# Editing a nanobody against a Flavobacterium recombinase domain-containing protein

The target is a recombinase domain-containing protein from Flavobacterium, possibly just one domain of it.

Target sequence: MINDNQKDTIISVLGKHYSPKIIEYLNKKKICNSNGNPFSSASIQKIVSGIQKNDIVELQIVNLVTAVKKRNEKTAKKLQTLL

Starting nanobody, numbered sequentially along the chain: QVQLVESGGGVVQAGGSLRLSCAASGSNFELTQSAWYRQAPGNVRRLVAAILLDVGATNYEDSVRGRFTISRDNAENTVSLQMNSLKPEDTAIYYCNVDAWDDDEDELKDSWGQGTQVTVSS

Here is the predicted structure of the unmutated complex.
Amino acid sequence: MINDNQKDTIISVLGKHYSPKIIEYLNKKKICNSNGNPFSSASIQKIVSGIQKNDIVELQIVNLVTAVKKRNEKTAKKLQTLL
Amino acid sequence: QVQLVESGGGVVQAGGSLRLSCAASGSNFELTQSAWYRQAPGNVRRLVAAILLDVGATNYEDSVRGRFTISRDNAENTVSLQMNSLKPEDTAIYYCNVDAWDDDEDELKDSWGQGTQVTVSS
């Protein structure tokens, strides 16, 4: 399950409107809920808030957040060369 | 660009085992996740197993949990799927999928293998 510190990281990296970004990524990866449908924003919010466990979605969130965090750090380094 | 080579598919009787392998090659890439998908006749491609390469965390679809094992070989940059207790419903084309950081485009990209047929006869 996602804890409060992990939730804060997800919001810091993806923003307060993280659900559409996670859903877009899951759809790209062809990952569906148990009914074969895309995950809803409500389901993603429950998972990120630690109310609902979903090992597959949690694993994908870690992969996405880690990648976006690396990109943001590279951009910050590049912008610093302008100073 | 990441290039993927899948191997290990074939025909096996129910109750048997197969081991699929996926070797990644190319330049300027860092793999973050590897996965196996499958597509049975008349169905869409679905995730079977995934592994995060930095921490080794794994996940499986319910129908294969306890029978299939995804693993990595750091020395060969290879991800494998050990498939035990195979059933006729496991018959499908199996695809390797990887996520890799592309340093040149500064983004996370995925790549797919060409697929390998697994056929489980009753």
């Amino acid at each position: 399950m996602i804890n409060d510190n992990q939730k804060d990281t997800i919001i810091s990296v993806l923003g307060k409107h993280y659900s559409p970004k996670i859903i877009e990524y899951l759809n790209k990866k062809k990952i569906c809920n148990s009914n074969g449908n895309p995950f809803s924003s409500a389901s993603i919010q429950k998972i990120v808030s630690g109310i609902q466990k979903n090992d597959i979605v949690e694993l994908q969130i870690v992969n996405l957040v880690t990648a976006v965090k690396k990109r943001n750090e590279k951009t910050a380094k590049k912008l610093q060369t302008l100073l | 660009q990441v290039q993927l080579v899948e191997s290990g598919g074939g025909v096996v009787q129910a109750g048997g085992s197969l081991r699929l392998s996926c070797a990644a090659s190319g330049s300027n890439f860092e793999l973050t996740q590897s996965a196996w998908y499958r597509q049975a006749p008349g169905n869409v491609r679905r995730l079977v197993a995934a592994i995060l390469l930095d921490v080794g965390a794994t996940n499986y679809e319910d129908s294969v949990r306890g029978r299939f094992t995804i693993s990595r070989d750091n020395a060969e940059n290879t991800v494998s799927l050990q498939m035990n207790s195979l059933k006729p419903e496991d018959t499908a084309i199996y695809y390797c999928n990887v996520d890799a950081w592309d340093d040149d485009e500064d983004e996370l990209k995925d790549s797919w293998g060409q697929g390998t047929q697994v056929t489980v006869s009753s």

All structures and outcomes here are computed, with effects judged from interface scores rather than experiments.

## CDR3 and the CDR2 flank

What happens when the binder's CDR3 takes Asn97 to Glu, Asp99 to Thr, Asp103 to Thr and Leu108 to Ile together? Predicted affinity falls, and the starting design remains the baseline. Originally, Asn97 and Asp99 bond to target Lys29, Asp99 also hydrogen-bonds to target Tyr25 and Asn63, Asp103 pairs with target Lys74, and Leu108 rests against target Tyr25 and Ala67. The candidate has no reliable placement. Lost salt bridges may contribute, but no edit can be singled out.

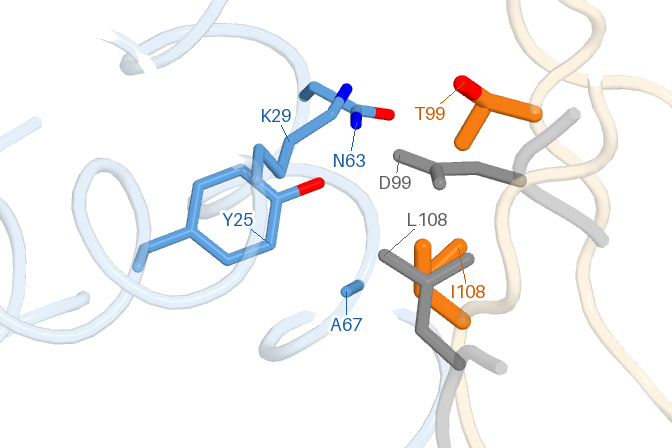
Asp99 to Thr and Leu108 to Ile near target Tyr25, Lys29, Asn63 and Ala67, with old side chains gray, new ones orange and target residues blue. In every panel, a dashed line is a polar contact in that particular model; some don't hold up in repeat predictions, and the text doesn't count them.

How does Asn59 to Arg, in the binder's CDR2, fare? Computed binding goes up, and this becomes the baseline. Asparagine lies against target Asp55 and Ile56, while the longer arginine also reaches target Leu59. Salt bridges appear elsewhere, from binder Arg65 to target Asp55 and from binder Asp110 to target Lys29. The extra reach probably helps seat the binder.

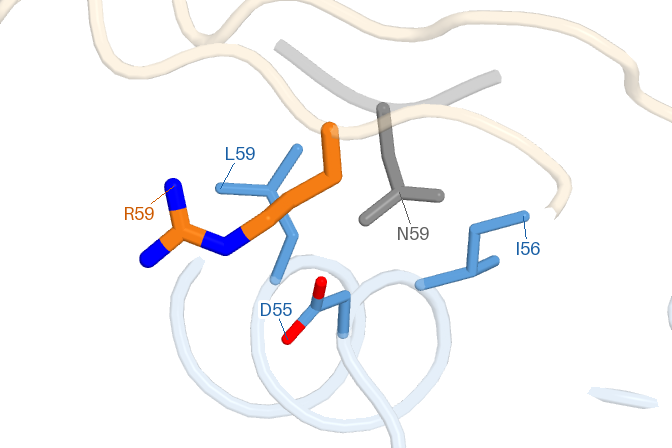
Asn59 to Arg beside target Asp55, Ile56 and Leu59.

What does Leu108 to His do in CDR3? The candidate is far inferior by the score and is dropped. Leucine covers target Tyr25 and Ala67, whereas histidine hydrogen-bonds to target Thr66 and the backbone of Asn63. The binder shifts and, despite some new bonds, loses those of its Thr32, Gln33 and Tyr37 to target Asn63, Gln60 and Lys29, respectively. A polar ring seems a poor substitute on this nonpolar patch.

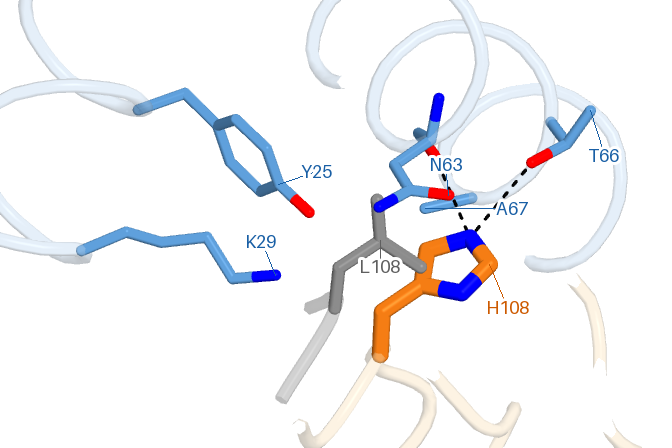
Leu108 to His near target Tyr25, Asn63, Thr66 and Ala67, with the old binder laid onto the new pose.

What about Ala50 to Arg in CDR2, with Asp103 to Asn, Asp106 to Glu and Asp110 to Glu in CDR3? Predicted affinity falls steeply, so the baseline stands. Ala50 only grazes target Leu59 and Gln60, Asp103 and Asp106 contact target Lys74, and Asp110 pairs with target Lys29. No dependable pose emerges. Arginine might crowd the space around position 50, though the edits cannot be separated.

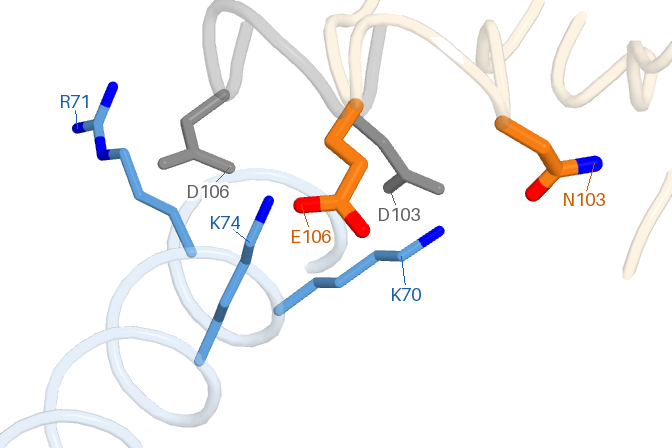
Asp106 to Glu and Asp103 to Asn near target Lys70, Arg71 and Lys74, with the variant laid onto the earlier pose.

## Around target Leu59, Gln60 and Asn63

What follows from Gln33 to Asn in the binder's CDR1? Computed binding drops sharply, and the edit is discarded. Glutamine hydrogen-bonds to target Gln60 and leans on target Asn63, but with asparagine the complex cannot be placed with confidence. The amide is the same and the side chain one carbon shorter, so reach appears to matter.

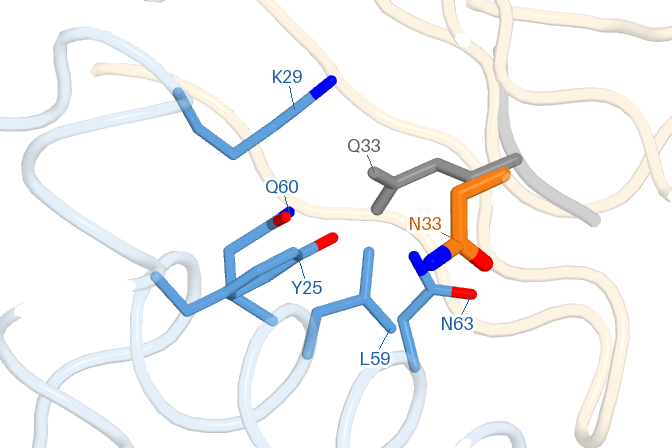
Gln33 to Asn near target Leu59, Gln60 and Asn63, with the variant laid onto the earlier pose.

How does the binder respond to Gln33 to Met, Arg59 to Asn and Asp106 to Leu? It is far inferior by the score, and nothing is kept. Methionine lacks the amide that bonds to target Gln60, position 59 reverts to its less favored residue, and leucine cannot form a salt bridge with target Lys74. With no trustworthy pose, each edit's share is unknown.

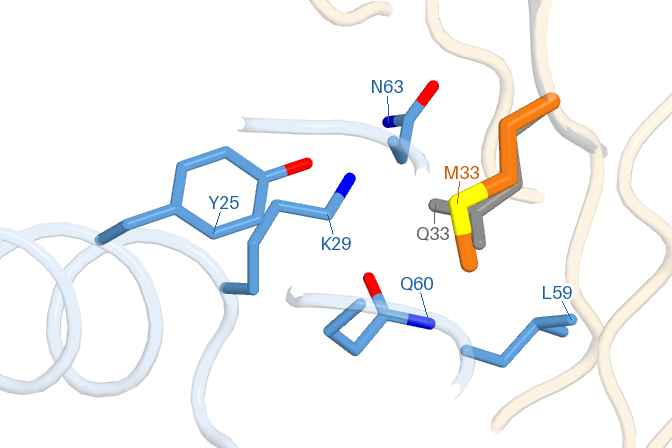
Gln33 to Met near target Leu59, Gln60 and Asn63, with the variant superimposed on the earlier pose.

And Leu52 to Lys, in CDR2? Predicted affinity falls a long way, leaving the baseline unchanged. Leucine nestles against target Leu59, Val62 and Asn63, while the lysine candidate finds no convincing position. This largely hydrophobic patch probably accommodates a charge poorly.

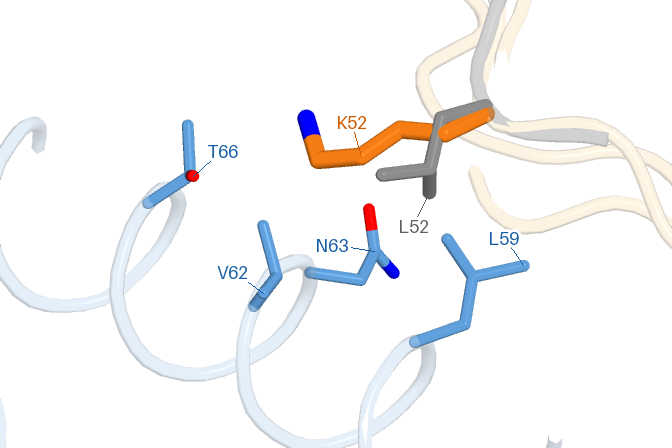
Leu52 to Lys beside target Leu59, Val62, Asn63 and Thr66.

## CDR3 along the target's basic side chains

What does the binder's Asp106 to Leu do alone? Predicted affinity rises, and the edit enters the baseline. Leucine gives up the salt bridge to target Lys74 but still lies against that residue and keeps a backbone hydrogen bond to target Arg71. Binder Asp103 now forms a salt bridge with Lys74. Lysine has a long hydrocarbon stem, so a plausible reading is that leucine covers the stem while one aspartate suffices for the charge.

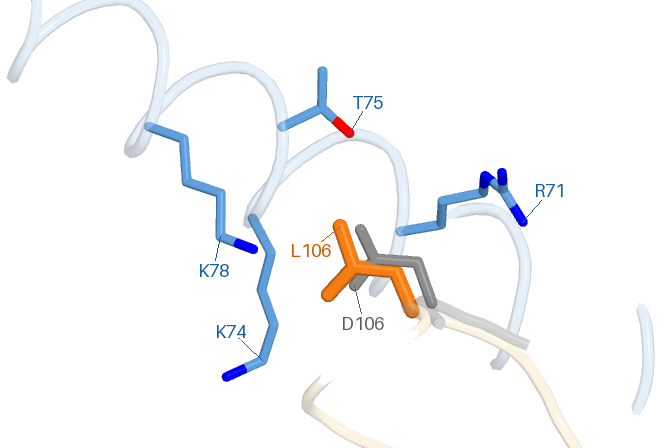
Asp106 to Leu near target Arg71, Lys74, Thr75 and Lys78.

Does Trp101 to Phe, in the same loop, make a difference? Computed binding is about level, and the edit is not adopted. Both rings sit against target Ala67, Lys70 and Arg71. Phenylalanine also touches target Lys74, but contacts elsewhere lapse, including binder Leu106's backbone bond to target Arg71. Either aromatic ring seems adequate.

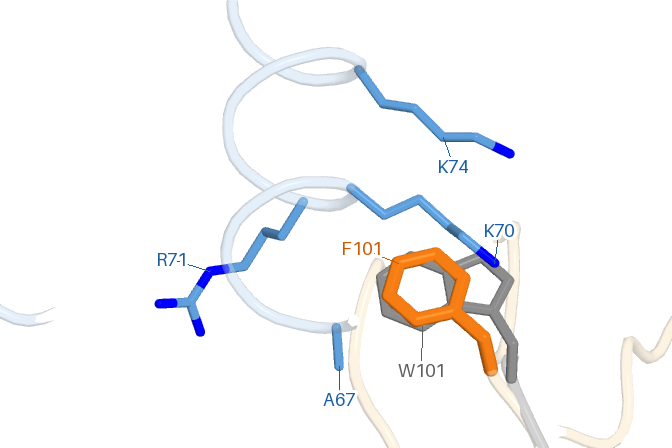
Trp101 to Phe among target Ala67, Lys70, Arg71 and Lys74.

What if Trp101 to Phe comes with Phe29 to Tyr in CDR1 and Asp110 to Ile in CDR3? This candidate is superior by the score, and all three edits carry forward. Isoleucine trades a salt bridge with target Lys29 for packing against target Tyr25, Lys28 and Lys29, and binder Gln33 gains a hydrogen bond to target Tyr25. Binder position 29 has no lasting contact either way, and Phe101 alone is neutral. Ile110 is therefore a plausible contributor, although it is not tested alone.

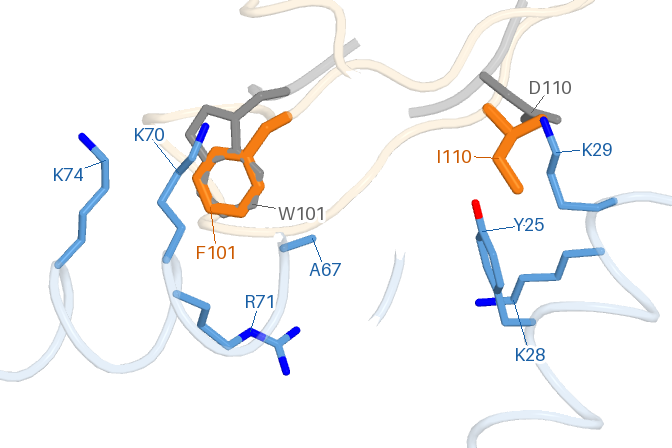
Trp101 to Phe and Asp110 to Ile with target Tyr25, Lys28, Lys29, Ala67, Lys70, Arg71 and Lys74.

How do the binder edits Leu52 to Asn, Asp99 to Asn, Phe101 to His and Leu106 to Met fare together? Computed binding goes far down, and the baseline holds. No credible pose is found. The set makes the residues facing target Leu59 and Ala67 more polar, removes a charge paired with target Lys29, and reshapes the side chain against target Lys74. Any of these could matter.

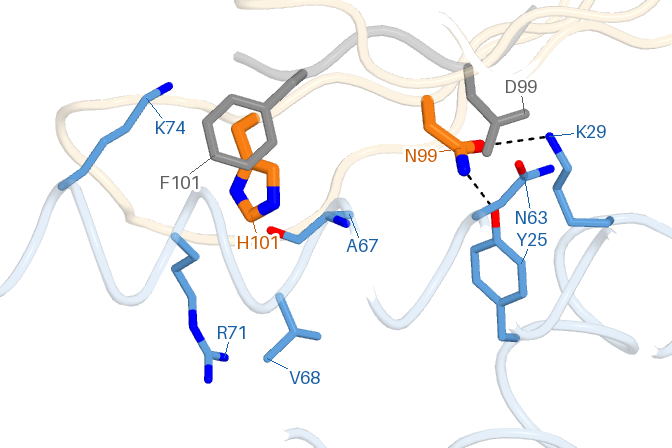
Phe101 to His and Asp99 to Asn near target Tyr25, Lys29, Asn63, Ala67, Arg71 and Lys74.

## CDR1 and the edges of the interface

What comes of Asn28 to Gly in the binder's CDR1? Predicted affinity is essentially unchanged, and Asn28 stays. Neither residue keeps in touch with the target, which fits the indifference.

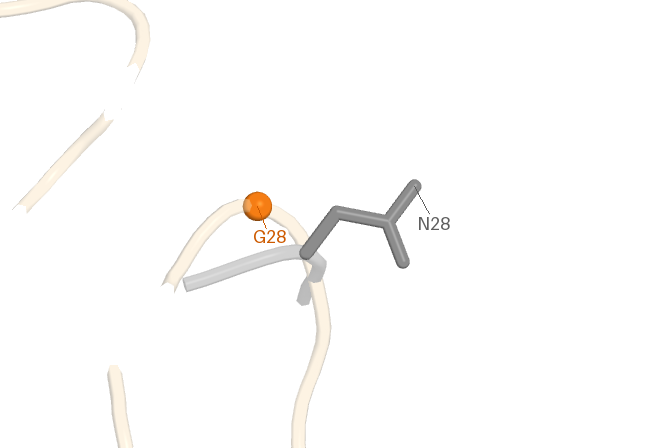
Asn28 to Gly, with no target residue close enough to draw.

What about Thr32 to Leu, further along that loop? The candidate is inferior by the score and is set aside. Threonine hydrogen-bonds to target Asn63, while leucine rests on target Ala67 instead. Binder Phe101 loses its own contact with Ala67, and binder Leu47 parts from target Ile31. The added bulk apparently costs a hydrogen bond merely to take over a neighbor's spot.

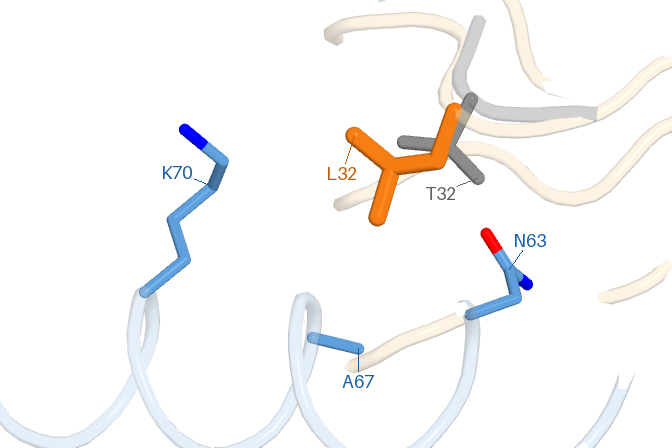
Thr32 to Leu near target Asn63, Ala67 and Lys70.

Does Asp104 to Gly in CDR3 change anything? Computed binding stays about the same, and so does the baseline. Aspartate only brushes target Lys78, and glycine makes no consistent contact, so this charge seems dispensable.

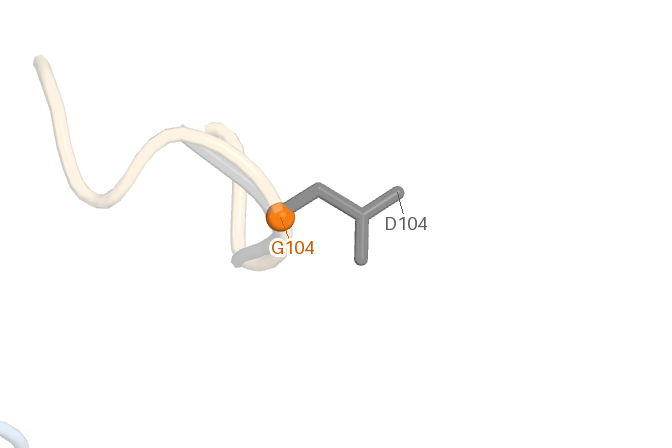
Asp104 to Gly, with no target residue near enough to show.

## CDR2 and the surrounding loops

How does the binder take Leu52 to Ile? Predicted affinity falls sharply, and leucine is retained. Isoleucine still meets target Leu59 and Asn63 but misses Val62. Contacts from binder Leu47 to target Ile31 and binder Phe101 to target Ala67 also vanish. Since both side chains are hydrophobic and equal in size, shape probably matters: isoleucine branches closer to the backbone.

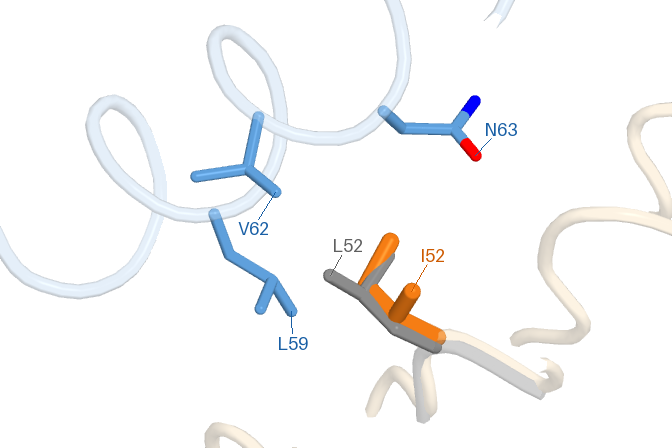
Leu52 to Ile beside target Leu59, Val62 and Asn63.

What happens with Leu52 to Thr, Phe101 to Leu and Asp103 to Glu in the binder? Computed binding goes down, and none is carried forward. Threonine touches only target Leu59, and Leu101 misses target Ala67. Glutamate keeps the salt bridge to target Lys74 and adds a backbone bond to target Lys78. Thinner packing may outweigh that gain, but the contacts do not explain why the fall is milder than with Ile52 alone.

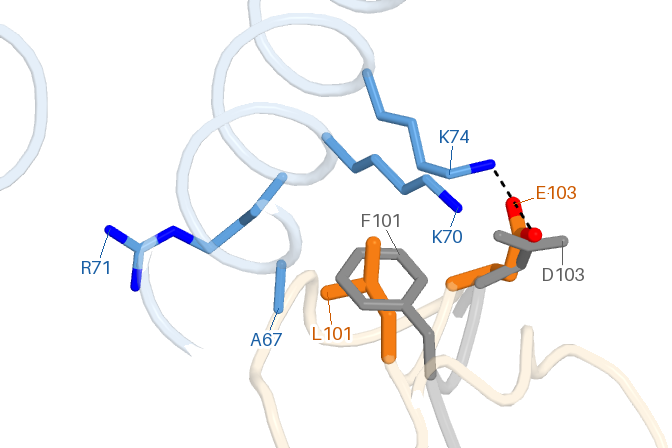
Phe101 to Leu and Asp103 to Glu near target Ala67, Lys70, Arg71 and Lys74.

What of Ser34 to Met in CDR1, Val55 to Thr and Thr58 to Ala in CDR2, and Glu105 to Ser in CDR3? Predicted affinity rises, and all four join the baseline. None of these positions holds a stable target contact before or after, though binder Arg65 regains a salt bridge to target Asp55. An indirect effect on loop shape is possible, but the contacts do not establish the cause.

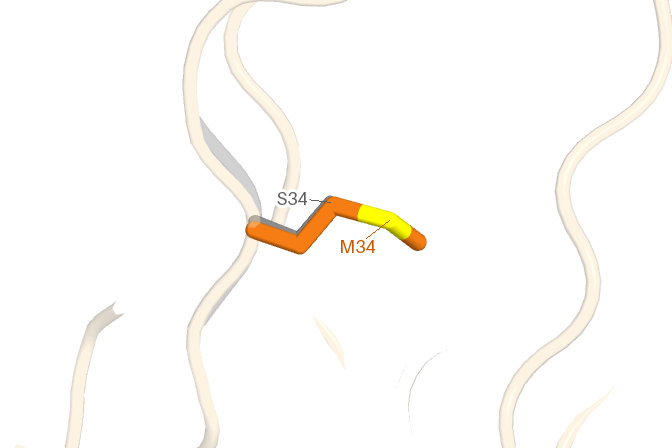
Ser34 to Met, with no target residue within drawing range.

How does the binder fare with Gln33 to Asn, Asp54 to Ser and Arg59 to Asn? It is far inferior by the score, with no reliable pose, and the edits are rejected. In the baseline, Gln33 bonds to target Tyr25 and Gln60, Asp54 skims target Thr66, and Arg59 lies along target Asp55 and Leu59. Earlier single edits favor Gln33 and Arg59, so these two changes are likely contributors. The effect of Ser54 is unknown.

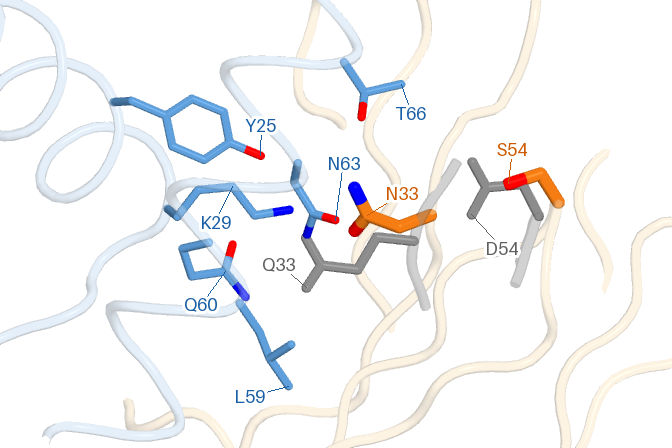
Gln33 to Asn and Asp54 to Ser near target Tyr25, Gln60, Asn63 and Thr66, with the variant laid onto the earlier pose.

## What the target wants from a binder

The best design carries Phe29 to Tyr, Ser34 to Met, Val55 to Thr, Thr58 to Ala, Asn59 to Arg, Trp101 to Phe, Glu105 to Ser, Asp106 to Leu and Asp110 to Ile. It is far superior to the start by the score, and its interface is predicted with confidence.

Final sequence: QVQLVESGGGVVQAGGSLRLSCAASGSNYELTQMAWYRQAPGNVRRLVAAILLDTGAARYEDSVRGRFTISRDNAENTVSLQMNSLKPEDTAIYYCNVDAFDDDSLELKISWGQGTQVTVSS

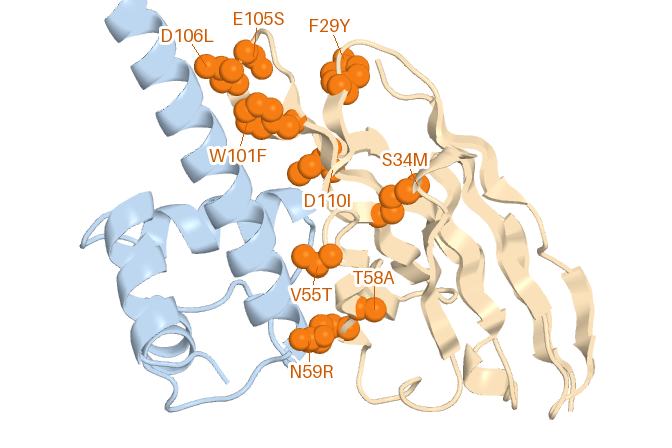
The whole final complex, with the target pale blue, the binder pale orange and side chains that differ from the start as orange spheres.

The predictions favor a closely fitted center: binder Leu52 against target Leu59 and Val62, Gln33 reaching target Tyr25 and Gln60, Thr32 bonding to target Asn63, and Leu108 covering target Tyr25 and Ala67. On the flank, they favor a long arginine at binder position 59, beside target Asp55 and Leu59.

Around the target's lysines and arginines, they favor a mix of charge and packing. Binder Asp99 and Asp103 pair with target Lys29 and Lys74, though neither is tested alone. An aromatic ring at binder position 101, leucine at 106 and possibly isoleucine at 110 suit the hydrocarbon stems. Binder positions 28 and 104 tolerate glycine.

The edits to avoid, by these predictions, are a shorter side chain at binder position 33, a bulky nonpolar one at 32, histidine at 108, and a charge or even a differently branched side chain at 52.